# Tuning an antibody Fv against an EfeO-type cupredoxin-like protein

The target is an EfeO-type cupredoxin-like domain-containing protein from Hyphomicrobiales, and the sequence shown may be just one domain of it.

Target sequence: MVRLLCPAWLLGLTICPLPTVAAETIRIRIEDLAYTPQHVAAHVGDAVEWTSRDYVAHTATARNREWDVVIPAGGIGRVMLTHAGKVEYYCRYHPNMQGSISVAAPP

The binder is an antibody Fv, starting from: VH: EVQLVQSGAEVKKPGSSVKVSCKASGYTFTDYIMNWVRQAPGQGLEWMGEILAKYDVIFYAQKFQGRVTITADKSTSTAYMELSSLRSEDTAVYYCARASGPYIGSDGMEYWGQGTTVTVSS VL: DIQMTQSPSSLSASVGDRVTITCRISENIFDWLAWYQQKPGKAPKLLIYAADNLADGVPSRFSGSGSGTDFTLTISSLQPEDFATYYCQHDHGVPYTFGQGTKLEIK

Folding the sequences together gives this model.
């Protein structure tokens, strides 16, 4: 089946590459007690990375308790997304500091 | 299992300071939030602050800001709460209390120390 | 600060009674609410976390319900050992606050 999609001489390389969808890292900046972007889209299998420029610690805490990520002052926090759905999250240290991640099923 | 053992009772004069210790055992000390809660005689519970020792993240209730210092010694798995400029209304039992789980473990405080009575009298 | 009001402040009940204690919170804390039991001279004991989850070793006659701003602790059949003071506490974000307590006395 796949052989019909490739030129004959490419078959001699034993691989006819198909496009692959790589997991992505979604990057969110924390500055002045805010997540930027505040609302992001992602897929199951993506990672989210928060990088803070603030001199105080933050969290990214999912309201559904799925994850709770500590981001030290001036530091980095990460989580792997494992479930589809919209996840609202906030900072436990600054509860008015809020964001969301819309997680789609794997492509 | 999980144990929190606090230092003994103290009698203090107004204007002095007190430092209460809480020695933890039976778990990875740095992975859990440690809270300090006090209770004046015949009164309710009052949260004073918390520490997450892994990152040295510390928060104080605003009422105690400037008078309370919360610290931890990772090598001895011991948390400390120091309250300065003591007044008679600081007479209370002081508790350390560990969060129920790591990081998501602000789901209540499952483990409590035995309490330390601090009496402030002229 | 989040204001928490328990009702009633005290009550008397008989062994076997169904008892309910309510906690009202001044703003939405979702399900980030815990219930504690305290007997005289003892540290508080966690009963319920995340509004309706029974803590380890707590008898099944205790249950929690509610979300948002209104929460209830129920004892389905009161036992002599349930004579105590009960506290609600939010842990949605710092600072945490406790309700003023409900003293349960046996008639």
């Amino acid at each position: 089946m796949v052989r019909l999609l490739c030129p004959a001489w490419l078959l001699g390389l034993t691989i006819c590459p198909l496009p692959t969808v790589a997991a992505e890292t979604i990057r969110i900046r924390i500055e002045d007690l805010a997540y930027t972007p505040q609302h992001v889209a992602a897929h199951v299998g993506d990672a989210v990375e928060w990088t803070s420029r603030d001199y105080v610690a933050h969290t990214a805490t999912a309201r559904n308790r799925e994850w709770d990520v500590v981001i030290p002052a001036g530091g980095i926090g990460r989580v792997m997304l494992t479930h589809a759905g919209k996840v609202e999250y906030y900072c436990r240290y600054h509860p008015n500091m809020q964001g969301s991640i819309s997680v789609a099923a794997p492509p | 299992e999980v144990q929190l053992v606090q230092s003994g009772a103290e009698v203090k004069k107004p204007g002095s300071s007190v430092k209460v210790s809480c020695k933890a055992s039976g778990y990875t000390f740095t992975d859990y939030i440690m809270n300090w809660v006090r209770q004046a005689p015949g009164q309710g519970l009052e949260w004073m602050g918390e520490i997450l020792a892994k990152y040295d993240v510390i928060f104080y209730a605003q009422k105690f800001q400037g008078r309370v210092t919360i610290t931890a010694d990772k090598s001895t798995s011991t948390a400390y709460m120091e309250l300065s400029s003591l007044r008679s209304e600081d007479t209370a039992v002081y508790y350390c209390a560990r969060a129920s789980g790591p990081y998501i473990g602000s789901d209540g405080m499952e483990y409590w120390g035995q309490g330390t009575t601090v009496t402030v009298s002229s | 600060d989040i204001q928490m009001t328990q009702s009633p402040s005290s009550l008397s009940a008989s062994v076997g009674d169904r008892v309910t204690i309510t906690c009202r919170i001044s703003e939405n804390i979702f399900d980030w609410l815990a219930w504690y039991q305290q007997k005289p001279g003892k540290a508080p004991k966690l009963l319920i976390y995340a509004a309706d989850n029974l803590a380890d070793g707590v008898p099944s006659r205790f249950s929690g319900s509610g979300s948002g701003t209104d929460f209830t602790l129920t004892i389905s059949s009161l036992q002599p050992e349930d004579f105590a003071t009960y506290y609600c506490q939010h842990d949605h974000g710092v600072p945490y606050t406790f309700g003023q307590g409900t003293k349960l006395e046996i008639k």

The site spans target strand residues T61, A62, D68, V70 and Y90 and loop residues A57, R63, R65, P72, R92, Y93 and P95. Binder residues are marked VH or VL, and numbering runs sequentially along each chain, without an antibody scheme. All structures and binding outcomes here are computational estimates, and none has been measured.

Each trial modifies the reference, meaning the best design so far, and is compared with it.

## Trial 1: VL G93L and V94R

In CDR-L3, VL G93 grazes target R92 and P95, while VL V94 makes a backbone-to-backbone hydrogen bond with target R92 and rests on target Y93. According to the prediction, the variant binds far worse than the reference and is dropped. No reliable pose emerges, so contacts cannot assign the blame, though an arginine near target R92 may be repelled.

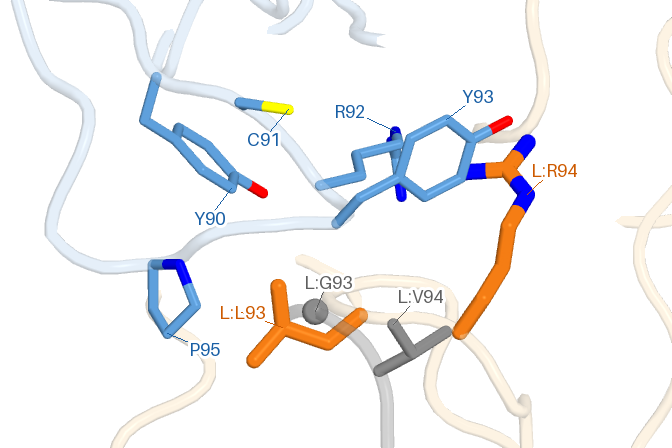
VL G93L and V94R near target R92, Y93 and P95, with old side chains gray, new ones orange and target residues blue. In every panel, a dashed line is a polar contact in that particular model; the text goes by what most predictions agree on, which may be fewer bonds.

## Trial 2: VL V94I

This substitution adds one carbon to the valine lying against target Y93. Should it be made, recognition is predicted to deteriorate, so valine stays. Isoleucine keeps the same contacts, and VH L52 even gains one with target V70, which leaves the loss unexplained.

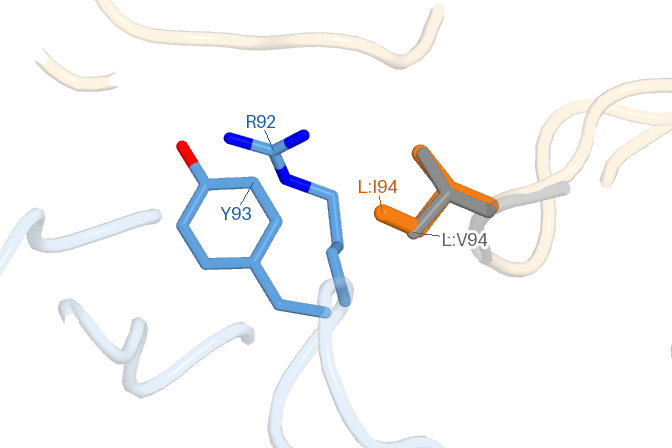
VL V94I beside target R92 and Y93.

## Trial 3: VL F30D and V94I

VL F30, in CDR-L1, leans on target R63, and VL V94 adjoins target R92 and Y93. The variant probably binds far worse, judging by the model, and is discarded. It has no dependable pose. Because V94I alone costs less, F30D appears to add harm, perhaps by removing a flat ring from against the arginine.

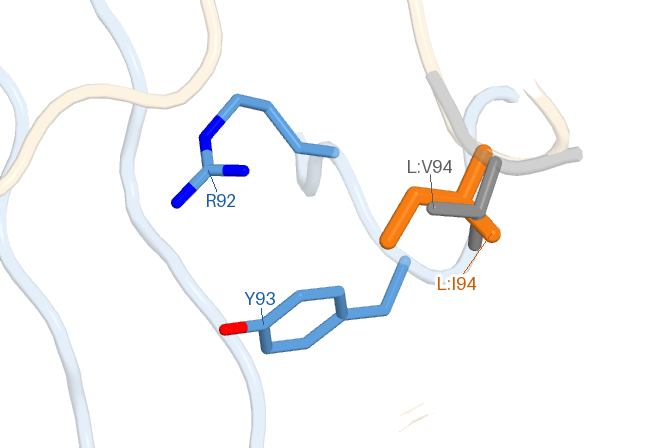
VL V94I, one of the two substitutions, with target R92 and Y93.

## Trial 4: VH I33Q and VL G93Y

VH I33, in CDR-H1, only brushes target R92, and VL G93 scarcely reaches target R92 and P95. The computed verdict is improved binding, and both substitutions enter the reference. VL Y93 now lies against target R92 and P95, VH Q33 has no stable contact, and VH L52 meets target V70. Aromatic rings pair well with arginine and proline, which offers a plausible reason, but neither substitution is tested alone.

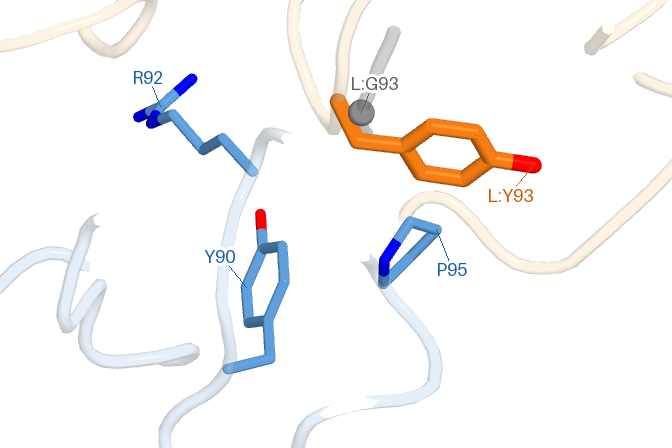
VL G93Y with target Y90, R92 and P95.

## Trial 5: VL H92Y

VL H92, in CDR-L3, hydrogen-bonds to target R63 and engages target Y90 through packing and a backbone hydrogen bond. The prediction has this variant binding better, and it becomes the reference. Tyrosine keeps the hold on target Y90 and gives up the bond to target R63, against which VL W32 now settles. Closer packing may outweigh the lost bond.

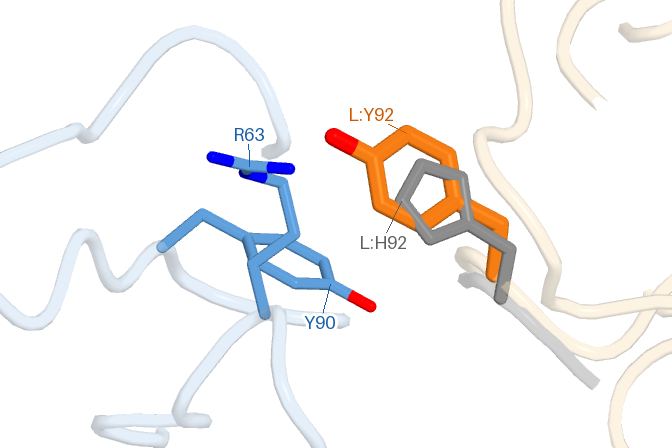
VL H92Y with target R63 and Y90.

## Trial 6: VL Y96A

VL Y96, in CDR-L3, hydrogen-bonds to target R92. Should it become alanine, recognition is expected to weaken, so tyrosine is retained. Alanine makes no lasting contact. VH E50 gains a salt bridge to target R92, but this apparently cannot replace the tyrosine's ring and hydroxyl.

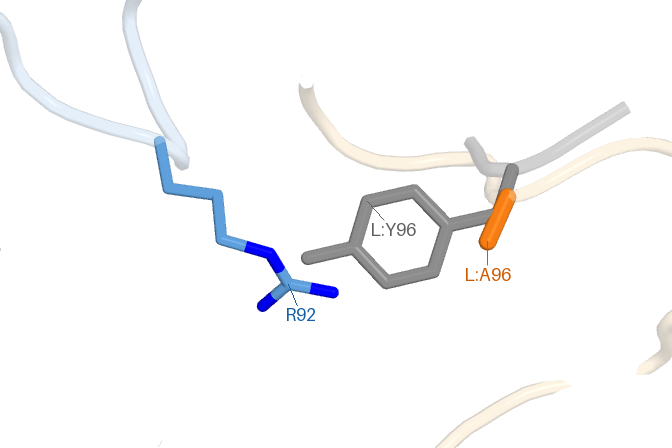
VL Y96A with target R92.

## Trial 7: VH Q33F and K54E

In the current reference, VH Q33 skims target Y93, while VH K54, in CDR-H2, has no consistent target partner. The variant probably binds better, as modelled, and both substitutions are carried forward. VH F33 covers target V70, and VH E50 gains a salt bridge to target R92 and a hydrogen bond to target Y93. Burying that hydrophobic valine may help. VH E54 still lacks a partner, but its charge could suit this arginine-rich site from a distance, so the credit cannot be divided.

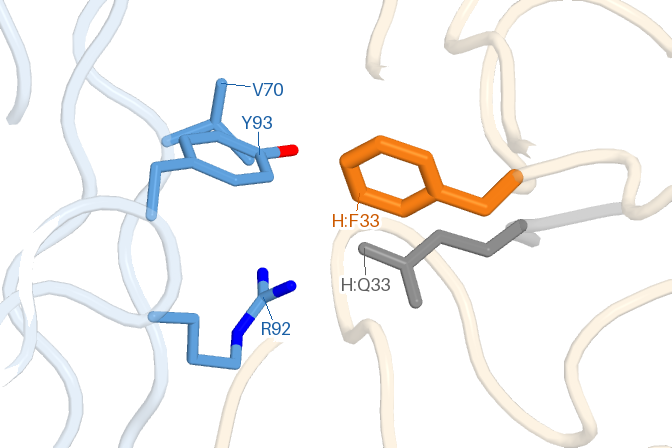
VH Q33F with target V70, R92 and Y93.

## Trial 8: VH E50Q and Y55G

In CDR-H2, VH E50 bonds to target R92 and Y93, and VH Y55 rests on target P72. The predicted verdict is greatly reduced binding, and the reference stands. Glutamine keeps the hydrogen bond to target Y93 but cannot form the salt bridge, while glycine hardly reaches the proline. Either loss, or both, could be responsible.

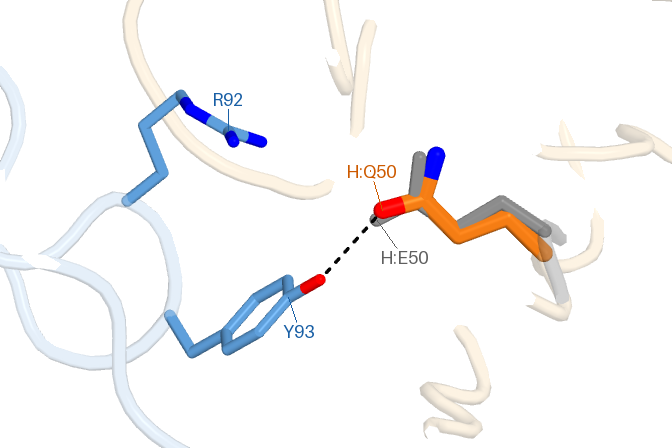
VH E50Q with target R92 and Y93.

## Trial 9: VH F33I and VL Y92F

VH F33 sits on target V70, and VL Y92 on target Y90. According to the prediction, this variant binds worse, and it is set aside. Isoleucine leaves target V70 and merely grazes target R92, whereas VL F92 preserves the packing and backbone bond. The contacts point toward VH F33I, though the missing hydroxyl may matter too.

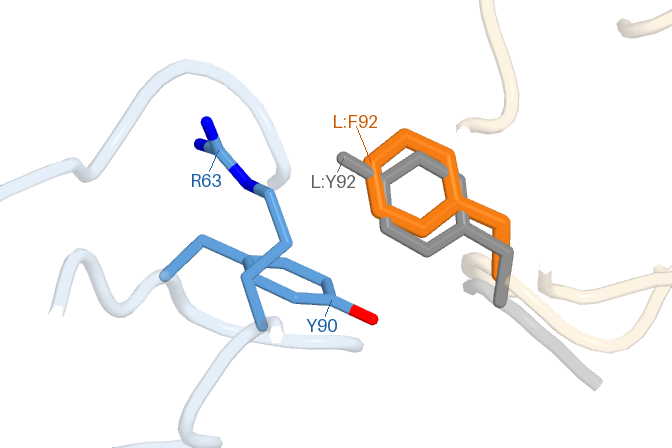
VL Y92F with target R63 and Y90.

## Trial 10: VL F30E and Y93L

VL F30 lies against target R63, and VL Y93 against target R92 and P95. Should both be replaced, recognition is predicted to fall sharply, so both rings stay. Glutamate forms a salt bridge with target R63, and leucine keeps the tyrosine's partners. However, the VH E50 salt bridge disappears, as does a hydrogen bond from VL W32 to the backbone of target R63. The rings may help position their neighbours in a way that a new charge pair does not.

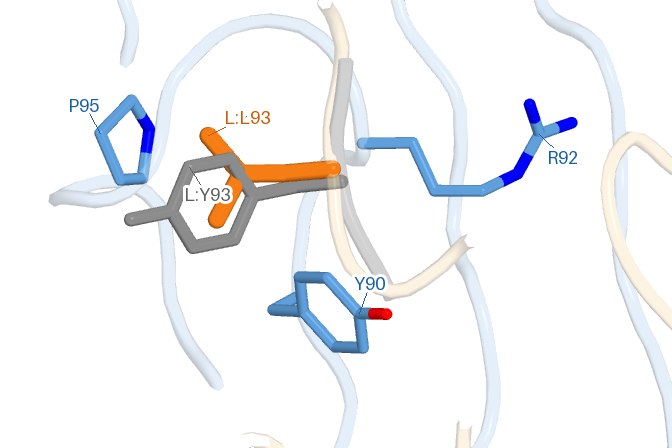
VL Y93L with target Y90, R92 and P95.

## Trial 11: VL Y92H and Y96F

VL Y92 engages target Y90, and VL Y96 hydrogen-bonds to target R92. The variant probably binds worse, by computation, and is not kept. Histidine regains its bond to target R63, phenylalanine makes only glancing contact with target R92, and VH I104 leaves target D68. Trials 5 and 6 suggest that both substitutions could contribute.

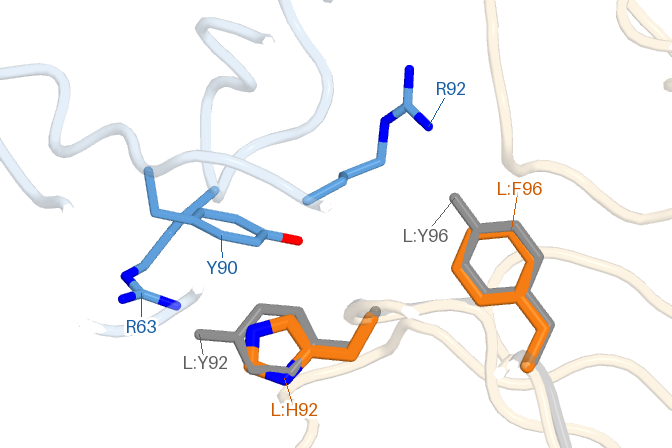
VL Y92H and Y96F with target R63, Y90 and R92.

## Trial 12: VH F33I and I104R

VH F33 covers target V70, while VH I104, in CDR-H3, presses against target D68. The modelled verdict is reduced binding, leaving the reference unchanged. VH I33 again misses the valine, and VH R104 only brushes the aspartate, forming no salt bridge despite the opposite charges. Lost packing at either position is a likely cause.

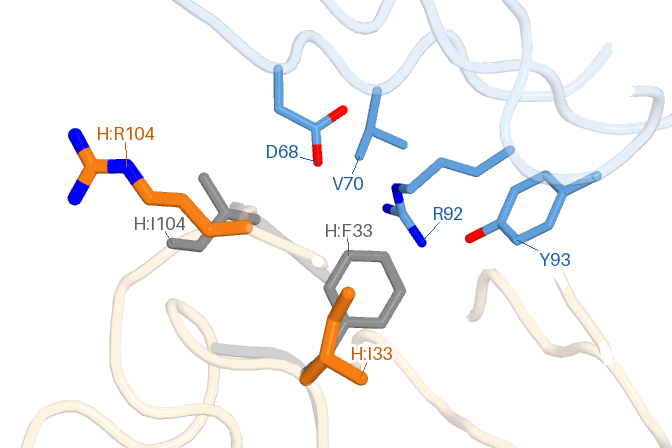
VH F33I and I104R with target D68, V70, R92 and Y93.

## Trial 13: VL Y93R

VL Y93 lies across target R92 and P95. The prediction has the arginine variant binding far worse, so tyrosine remains. Arginine touches the same residues, but VH E50 loses its salt bridge, VL D31 its backbone hydrogen bond to target R65, and VL W32 its packing against target R63. A flexible positive side chain beside target R92 plausibly unsettles the wider interface.

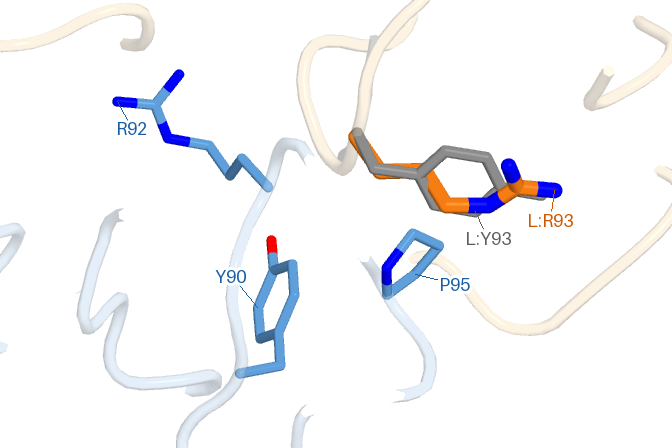
VL Y93R with target Y90, R92 and P95.

## Trial 14: VL D31R and Y93W

VL D31, in CDR-L1, holds target R65 by a salt bridge and a backbone hydrogen bond, while VL Y93 contacts target R92 and P95. Should these substitutions be made, recognition is expected to decline, and neither is adopted. Tryptophan keeps the tyrosine's partners, but VL R31 disengages. VL W32 trades target T61 and R63 for target N64, and VL A50 leaves target R65, although VL D91 gains a backbone bond to it. The charge reversal is a likely cause, but the larger ring may share the blame.

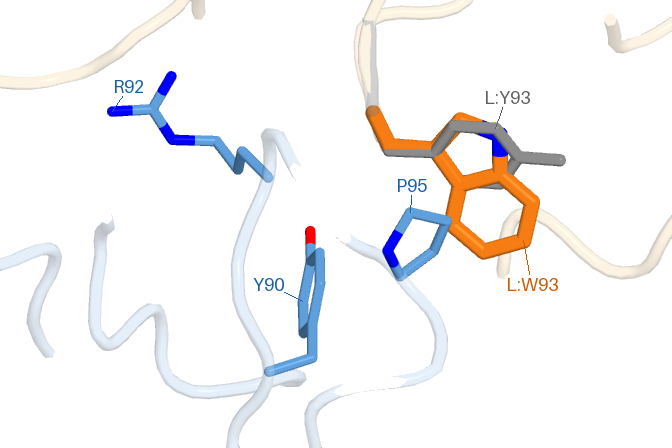
VL Y93W with target Y90, R92 and P95.

## Trial 15: VH G105L and VL F30R

VH G105, in CDR-H3, makes a backbone hydrogen bond to target D68, and VL F30 rests on target R63. The variant probably binds far worse, as computed, and is dropped. Leucine loses the bond, perhaps because the loop needs glycine's flexibility. VL R30 still contacts target R63 but brings like charges together, and neighbouring VL D31 and W32 lose contacts. Both effects may contribute.

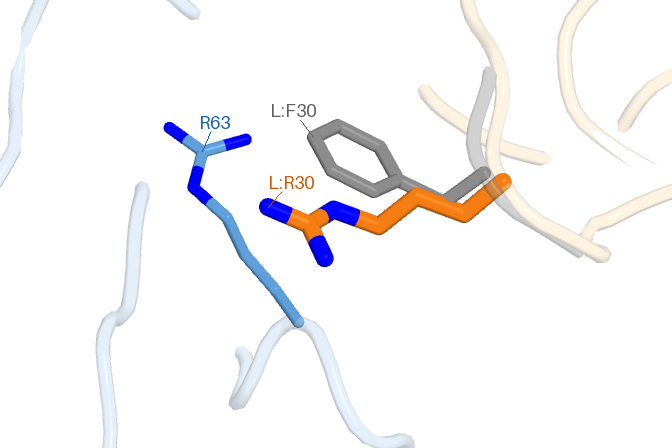
VL F30R with target R63.

## Trial 16: VH L52Q and V57P

In CDR-H2, VH L52 meets target V70, and VH V57 nestles among target A57, P72 and Y93. The predicted verdict is weaker binding, so the reference holds. Neither new residue keeps a stable contact, although VH I58 now reaches target Y93. Glutamine may be too polar for this patch, and proline may distort the loop.

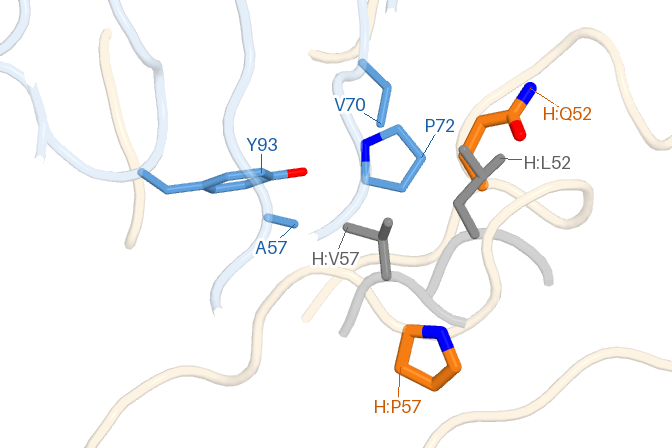
VH L52Q and V57P with target A57, V70, P72 and Y93.

## Trial 17: VH Y103W and VL F30Q

VH Y103, in CDR-H3, lightly touches target D68, V70 and R92, while VL F30 leans on target R63. According to the prediction, the variant binds far worse, and it is discarded. Tryptophan remains peripheral, and glutamine only skims target R63. Losing the VL F30 ring would fit the earlier trials, though an effect of tryptophan cannot be excluded.

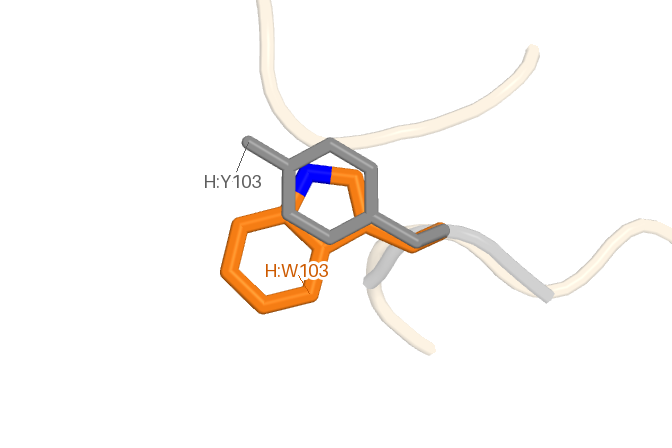
VH Y103W, with no target residue near enough to be drawn.

## The best design

The overall best comes from trial 7 and is predicted to bind far better than the start, with a confidently modelled interface. Relative to the start, it carries VH I33F and K54E and VL H92Y and G93Y.

Final sequence: VH: EVQLVQSGAEVKKPGSSVKVSCKASGYTFTDYFMNWVRQAPGQGLEWMGEILAEYDVIFYAQKFQGRVTITADKSTSTAYMELSSLRSEDTAVYYCARASGPYIGSDGMEYWGQGTTVTVSS VL: DIQMTQSPSSLSASVGDRVTITCRISENIFDWLAWYQQKPGKAPKLLIYAADNLADGVPSRFSGSGSGTDFTLTISSLQPEDFATYYCQHDYYVPYTFGQGTKLEIK

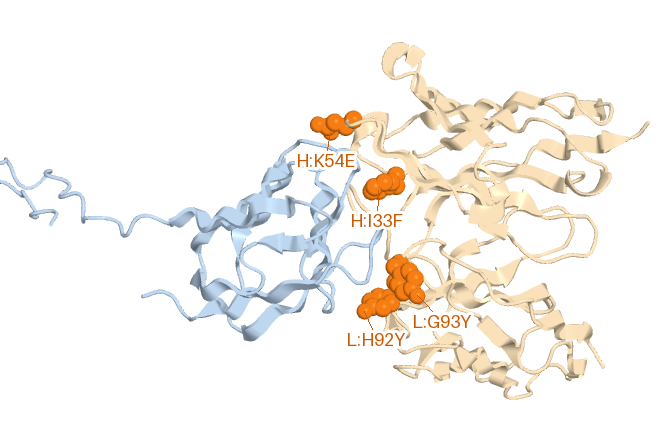
The final complex, with the target pale blue, the binder pale orange and side chains that differ from the start as orange spheres.

## What this target wants

The predictions favor aromatic side chains on much of the VL surface: VL F30 against target R63, VL Y92 against target Y90, VL Y93 across target R92 and P95, and VL Y96 hydrogen-bonding to target R92. At VL 94, which pairs with the target backbone, they prefer valine to isoleucine.

On VH, they favor hydrophobic cover from F33, L52, Y55 and V57 over target A57, V70, P72 and Y93, with VH I104 and G105 at target D68. Acidic residues complete the modelled interface: VH E50 meets target R92, while VL D31, VL D91 and VH D107 surround target R65. Many of these preferences rest on paired substitutions, and the last two acids are never varied.

The predictions argue against adding arginine near the target's own arginines, stripping away hydrophobic packing, or replacing VL F30 with a polar or charged residue. Even a variant that gains a salt bridge there is predicted to bind far worse, so judge each new contact alongside what the rest of the interface loses.